The target is a DUF1488 domain-containing protein from Ancylobacter.

Target sequence: MVLHHSAMPADDLPDSREIRFRLRGDKDLITCLVGWDVLDRLGDSEAASRADRLARFEEHRTGIEAAAMRKIDTSGAPDGVLRLKAADILQQ

Starting nanobody, numbered sequentially: EVQLVESGGGLVQAGESLRLSCAASGSIADANVAGWYRQPPGKQREGVAAITLYGYPIYAESVKGRFAISKANAKNTVYLQMNSLRPEDTAVYYCKVFKGGQSYWGQGTQVTVSS

Predicted complex (target, then binder):
């Protein structure tokens, strides 16, 4: 499956401590989830607020989406959901 | 390299408005994020508002409905319209642009809101 950028805004989900964003798959939107912990590592600090966390996601969005596009090729997206871990994003 | 210069700060009374401008020395049309941070006296710098490459705004809860961010790509300028100002909005306001994997910061402009 090939994923494409959707240009939809991301959502901050404090109950699960994740950011949710969407990518377009072949037939449907794929829901992608990235943890607050991954964003904190990308910024080398805890984000101070919802606004800071969302801005940090958008700063790194291209790299996060690229990681999702790589991961979908090997693991798929069962039930239309793709979860990204630190190892998926923080590579050399 | 992008240089950022803030303007429009000052001393105002509660309930009044200010408009901040951030002039960039280079293009901001392809910046992943451009926005405003503030540092209140004795507190950590905090995000106020940001606008993404796709034009979607992000706001701190404390400023939603009162502040409006925009950018004019043709002028390489980011704006923050601040309405219904409160004493707790008193801070040094900094422009930030994230572009090409790099963060660029302005030197800040003081906003003081007296009661």
């Amino acid at each position: 499956m090939v994923l494409h950028h959707s240009a939809m805004p991301a959502d901050d989900l404090p109950d699960s401590r994740e950011i949710r964003f969407r990518l377009r798959g072949d037939k449907d939107l794929i829901t992608c989830l990235v943890g607050w912990d991954v964003l904190d590592r990308l910024g080398d600090s805890e984000a101070a607020s919802r606004a800071d966390r969302l801005a940090r996601f958008e700063e790194h969005r291209t790299g996060i989406e690229a990681a999702a596009m790589r991961k979908i090729d090997t693991s798929g997206a069962p039930d239309g959901v793709l979860r990204l871990k630190a190892a998926d994003i923080l590579q050399q | 390299e992008v240089q950022l210069v803030e303007s429009g700060g000052g001393l105002v009374q509660a309930g009044e408005s200010l408009r901040l401008s951030c002039a960039a020395s280079g293009s901001i049309a392809d910046a992943n994020v451009a926005g405003w941070y503030r540092q209140p006296p004795g507190k950590q710098r905090e995000g106020v508002a940001a606008i993404t490459l796709y034009g979607y705004p992000i706001y701190a809860e404390s400023v939603k409905g009162r502040f409006a961010i925009s950018k004019a790509n043709a002028k390489n300028t980011v704006y923050l319209q601040m309405n219904s100002l409160r004493p707790e909005d008193t801070a040094v306001y900094y422009c930030k642009v994230f572009k090409g994997g790099q963060s660029y910061w302005g030197q800040g402009t003081q906003v003081t809101v007296s009661s």

Every structure and binding outcome here is a computational prediction, and none comes from an assay.

With N32S, Y54F and F98R in place, predicted binding is far weaker than for the starting design, our first template. No reliable pose emerges. Y54F removes the hydroxyl from a tyrosine that hydrogen-bonds to target H5, F98R replaces a ring resting on target E59, and N32S shortens a side chain that only grazes the target. Any of them could contribute.

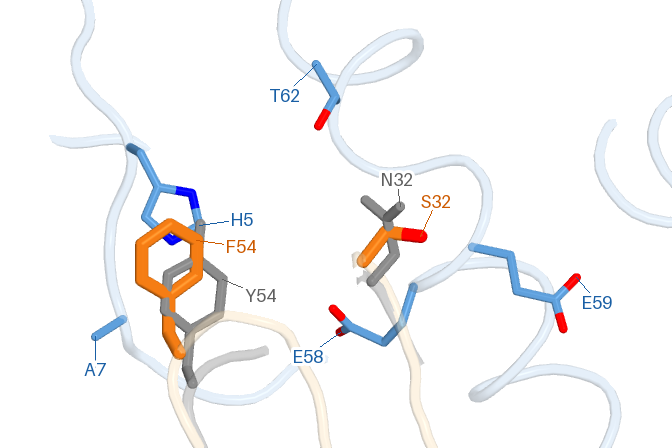
Y54F and N32S near target H5, A7, E58, E59 and T62, with old side chains gray, new ones orange and target residues blue. Each close-up shows one of several predicted models, with close polar atoms joined by dashes; a bond that most other predictions lack is treated as absent in the text.

Against the template, N32K, T52V and Y54L are predicted to make a better binder. In CDR1, K32 hydrogen-bonds to target T62, and its positive charge plausibly suits a helix carrying E58 and E59. In CDR2, V52 keeps the packing on target E58, while L54 touches target A7 but lets go of H5. Binder Q44, G47 and Y59 also gain contacts with target A48, S49 and R50, respectively. This variant becomes the template.

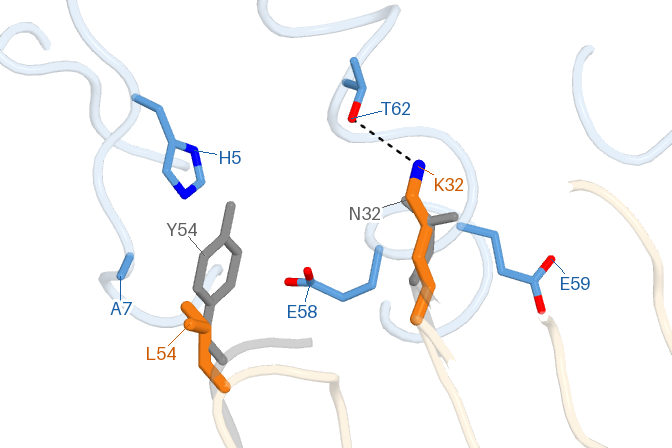
N32K and Y54L with target H5, A7, E58, E59 and T62.

I58V with F98I: a much worse predicted binder, with no dependable placement on the target. Valine shortens the side chain lying against target A51 and L54, and isoleucine replaces the flat ring on target E59. Both are still hydrophobic, which suggests that size or shape matters too.

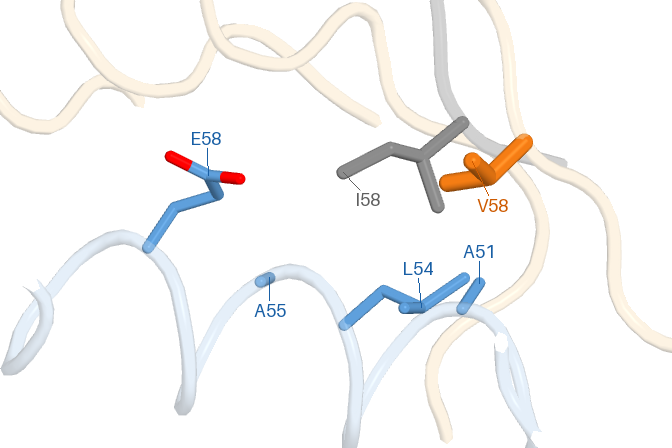
I58V with target A51, L54, A55 and E58.

If Y56R and F98L are made, the nanobody is expected to bind far worse, and its pose is uncertain. The template's Y56 lies against target P9 and hydrogen-bonds to target E58. Arginine might seem suited to that acidic neighbor, but this variant gives up aromatic packing on both P9 and E59 of the target, a likely cost.

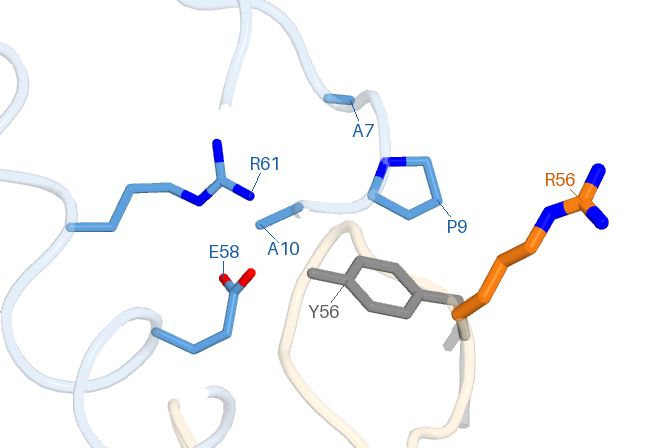
Y56R overlaid on the template's pose, near target P9, A10 and E58.

Assuming the binder acquires L54D, I58Y and F98H, the complex is predicted to be more stable. Y58 still packs on target L54, now also leans on E58, and hydrogen-bonds to both target E58 and the backbone of A10. A ring with a polar tip seems well matched to this mixed surface, though the mutation is not tested alone. Binder H98 stays against target E59, while D54 has no lasting contact. Binder V33 and A50 gain packing on target A55, and Y56 loses its hydrogen bond. All three mutations join the template.

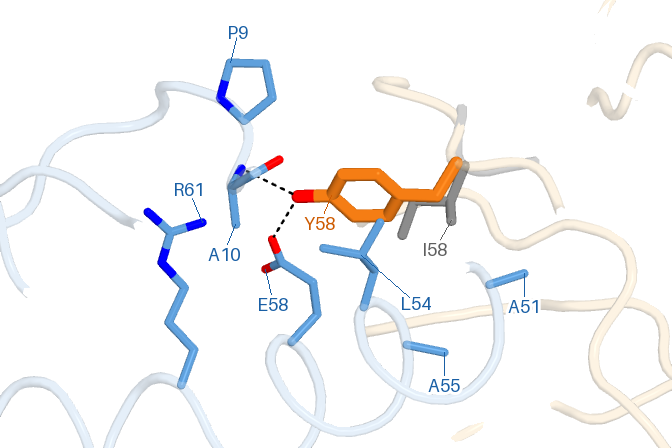
I58Y with target P9, A10, L54, A55 and E58.

With K32H, V33R and Y59K, computed binding is far weaker than the template's, and no convincing pose forms. Binder V33 fits against target A55, E58 and E59, where arginine may be too bulky despite its favorable charge. The other two mutations alter residues that hydrogen-bond to target T62 and R50.

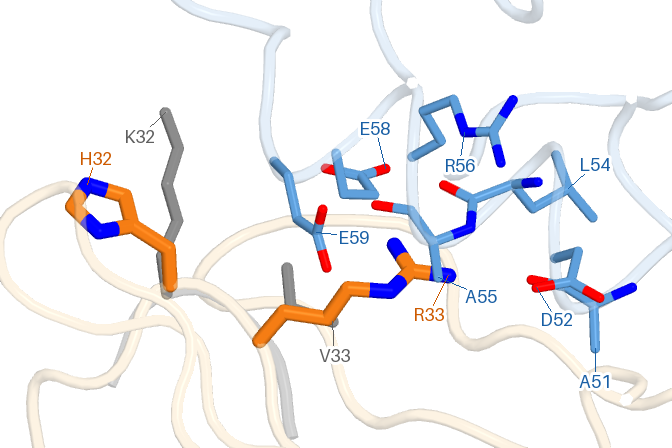
V33R and K32H overlaid on the template's pose, near target A55, E58 and E59.

Y56N, Y58I and H98Y are predicted to leave the nanobody a much poorer binder. The small N56 only brushes target P9. I58 packs on target A51, L54 and A55 but cannot make tyrosine's side-chain hydrogen bonds. Binder V33 and A50 also lose target A55, and binder E61 loses its packing on target R50. Y98 still rests on target E59, so the contacts point toward the CDR2 mutations.

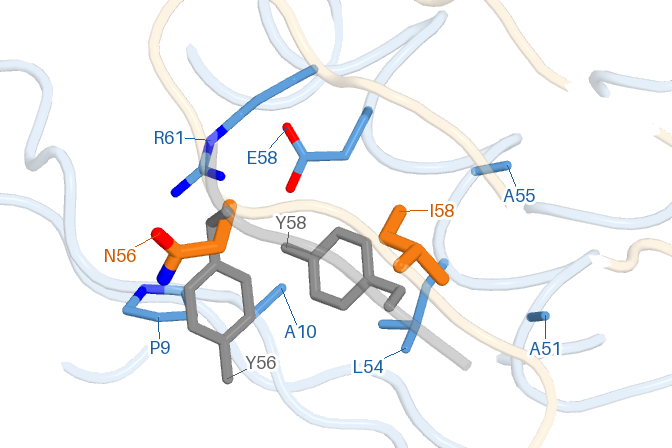
Y58I and Y56N with target P9, A10, L54 and E58.

V52T, Y58I and H98F: a worse binder in the model. T52 and F98 preserve the packing on target E58 and E59. I58 settles on target A51 and L54 without the hydrogen bonds to A10 and E58, and binder V33 and A50 again part from target A55. Losing the tyrosine looks like the main cost.

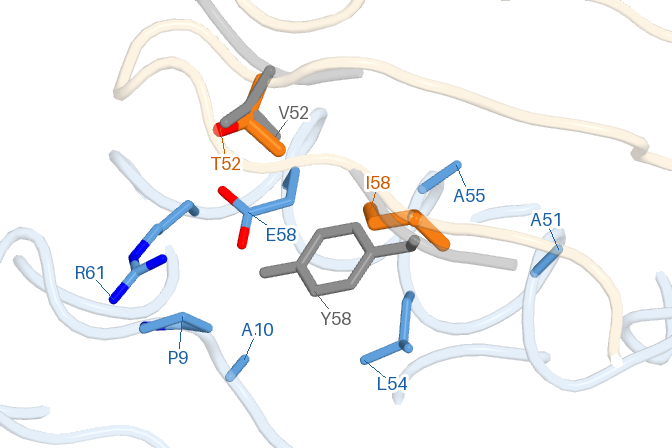
Y58I and V52T with target A10, A51, L54, A55 and E58.

If V52T and Y58I come with G100Q instead, the nanobody is expected to bind worse than the template. The same hydrogen bonds and A55 packing disappear, as does the backbone bond from binder G47 to target S49. Binder D54 picks up target H5 and A7, apparently too little to compensate, and Q100 finds no stable partner.

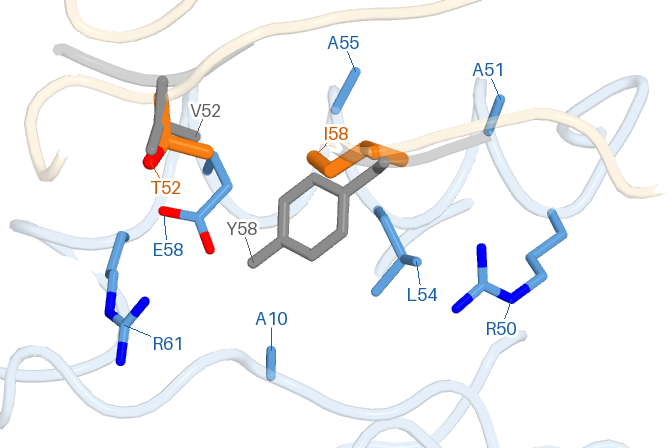
Y58I and V52T with target A10, R50, A51, L54 and E58.

With V33I, V52H and Y56H, the modelled complex is far less stable and lacks a trustworthy pose. Both template valines sit against target E58, so larger replacements may crowd that helix. Histidine also offers target P9 a smaller, more polar ring than tyrosine does.

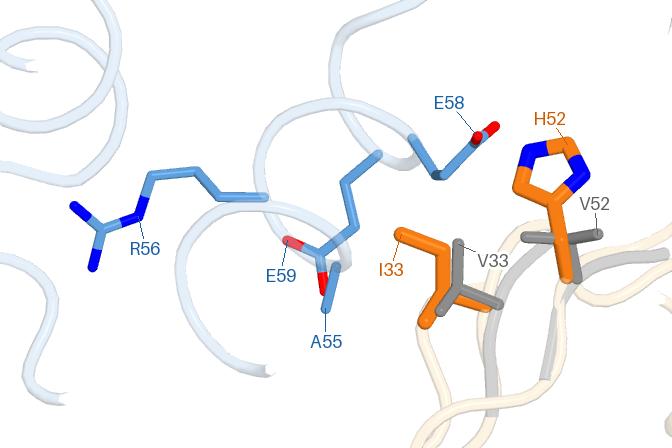
V33I and V52H overlaid on the template's pose, near target A55, E58 and E59.

With K32E and Y58D in place, predicted binding is much weaker, and the binder has no clear docking position. The side chains that hydrogen-bond to target T62, A10 and E58 give way to carboxylates, which target E58 and E59 probably repel.

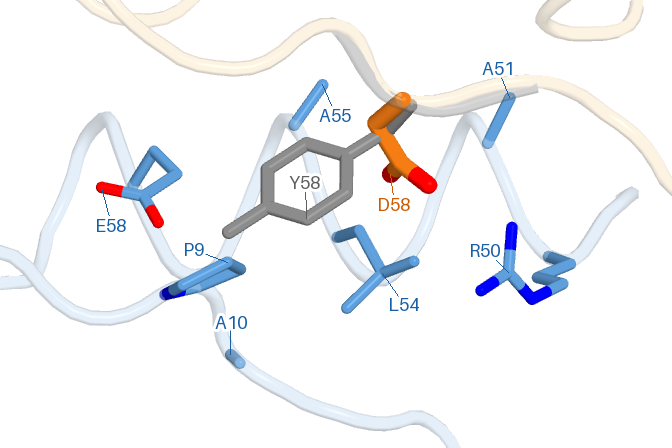
Y58D overlaid on the template's pose, near target A10, L54 and E58.

Against the template, V33L, Y56H and S103H are predicted to give a far poorer binder, with no reliable pose. Binder S103 only skims target E59, so the likelier causes are leucine fitting badly where valine meets the target helix, or the loss of tyrosine on target P9.

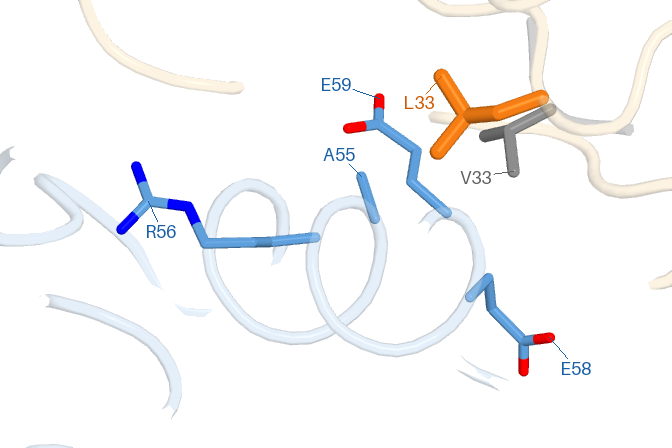
V33L overlaid on the template's pose, near target A55, E58 and E59.

V33L, Y58R and Y59L: much worse computed binding, and an unresolved pose. Arginine could in principle pair with target E58, but may not reproduce the tyrosine ring's fit on target L54. Binder V33, on the helix, and Y59, beside target R50, change too, so the blame cannot be divided.

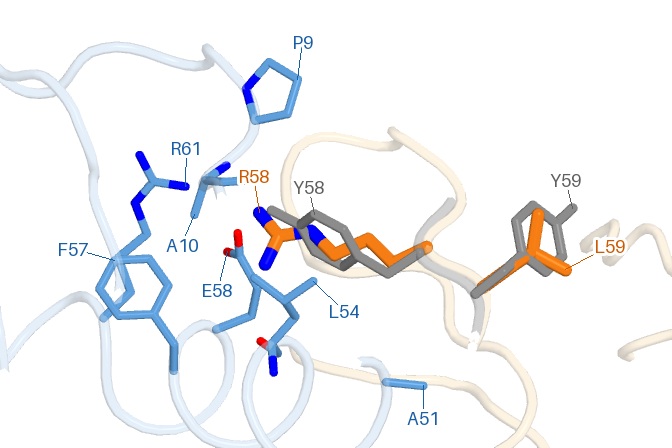
Y58R and Y59L overlaid on the template's pose, near target A10, L54 and E58.

If V33T and Y58S are made, the nanobody is expected to bind far worse, with no well-defined complex. Serine keeps a hydroxyl but is probably too short to bridge target A10 and E58. Threonine keeps valine's shape but brings a polar group to the packing against target A55.

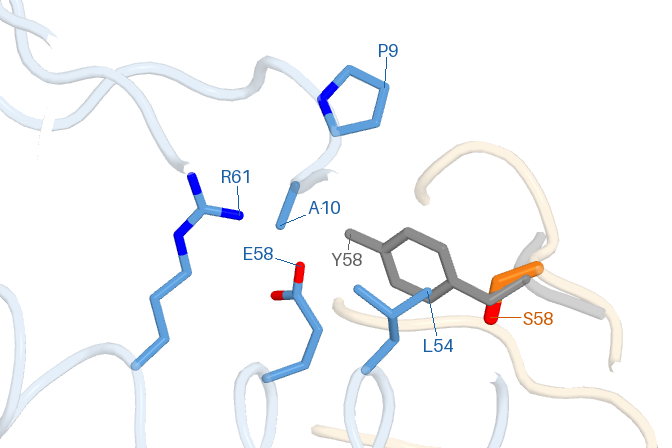
Y58S overlaid on the template's pose, near target A10, L54 and E58.

Assuming the binder takes on K32D, V52T and S103W, the predicted complex is much less stable, and its geometry is uncertain. Aspartate replaces the lysine that reaches target T62 and puts negative charge near the acidic helix. T52 adds polarity beside target E58, while tryptophan may be too large for the spot next to target E59.

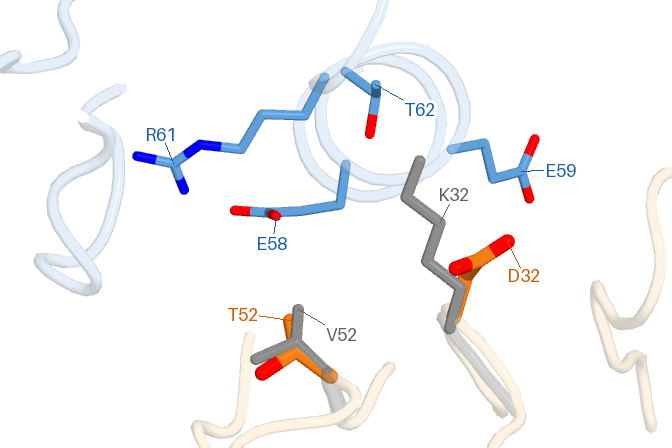
K32D and V52T overlaid on the template's pose, near target E58, E59 and T62.

With H98F and G100Q in CDR3, predicted binding is stronger than the template's. F98 lies on target E59 as histidine did, and Q100, like the glycine before it, makes no persistent contact. The contacts therefore do not explain the gain. Both mutations are carried forward.

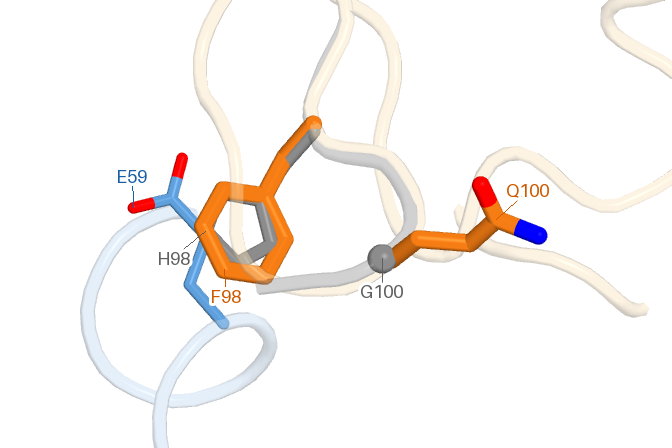
H98F and G100Q with target E59.

Against this template, V52L and Y59L are predicted to make a far poorer binder. The pose shifts, and neither leucine holds on to the target, whereas V52 touched target E58 and Y59 had a backbone hydrogen bond with target R50. Binder K32, V33 and E61 lose contacts with target T62, E59 and R50, respectively. A longer side chain at position 52 may push the binder out of place.

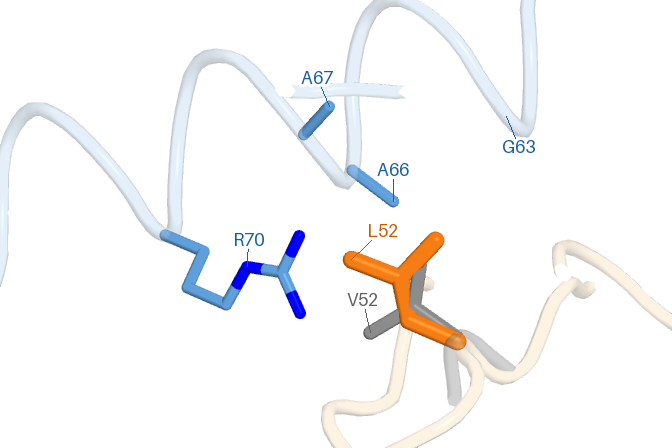
V52L, with the template overlaid on the variant's pose, near target G63, A66, A67 and R70.

The best design overall is the variant that adds H98F and G100Q, and it is predicted to bind far better than the starting nanobody. Its net mutations are N32K, T52V, Y54D, I58Y and G100Q, with position 98 back at phenylalanine.

Final sequence: EVQLVESGGGLVQAGESLRLSCAASGSIADAKVAGWYRQPPGKQREGVAAIVLDGYPYYAESVKGRFAISKANAKNTVYLQMNSLRPEDTAVYYCKVFKQGQSYWGQGTQVTVSS

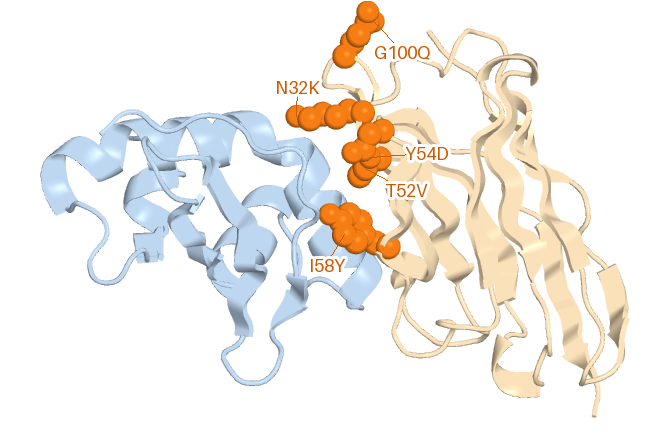
The final complex, with the target pale blue, the binder pale orange and side chains that differ from the start as orange spheres.

The predictions favor a binder that covers the target's helical surface from R50 to T62 and reaches the loop at P9 and A10. Tyrosine at binder position 58 appears central, packing on target P9, L54 and E58 while hydrogen-bonding to A10 and E58. Two more rings support it: Y56 on target P9, and phenylalanine or histidine at 98 on target E59. Compact nonpolar residues, binder V33, A50 and V52, suit the close approach to the helix.

Around this core, the favored design pairs binder K96 with target E59 and binder E61 with target R50 in salt bridges, while K32 hydrogen-bonds to target T62 and the E59 backbone. Binder G47 and Y59 add backbone hydrogen bonds. Positions 54 and 100 need no steady contact.

Because mutations always come in groups, the warnings are inferences. On the binder, the predictions argue against acidic residues at 32 or 58, larger or more polar residues at 33, extra bulk at 52, nonaromatic residues at 98, and giving up the tyrosines at 56, 58 and 59.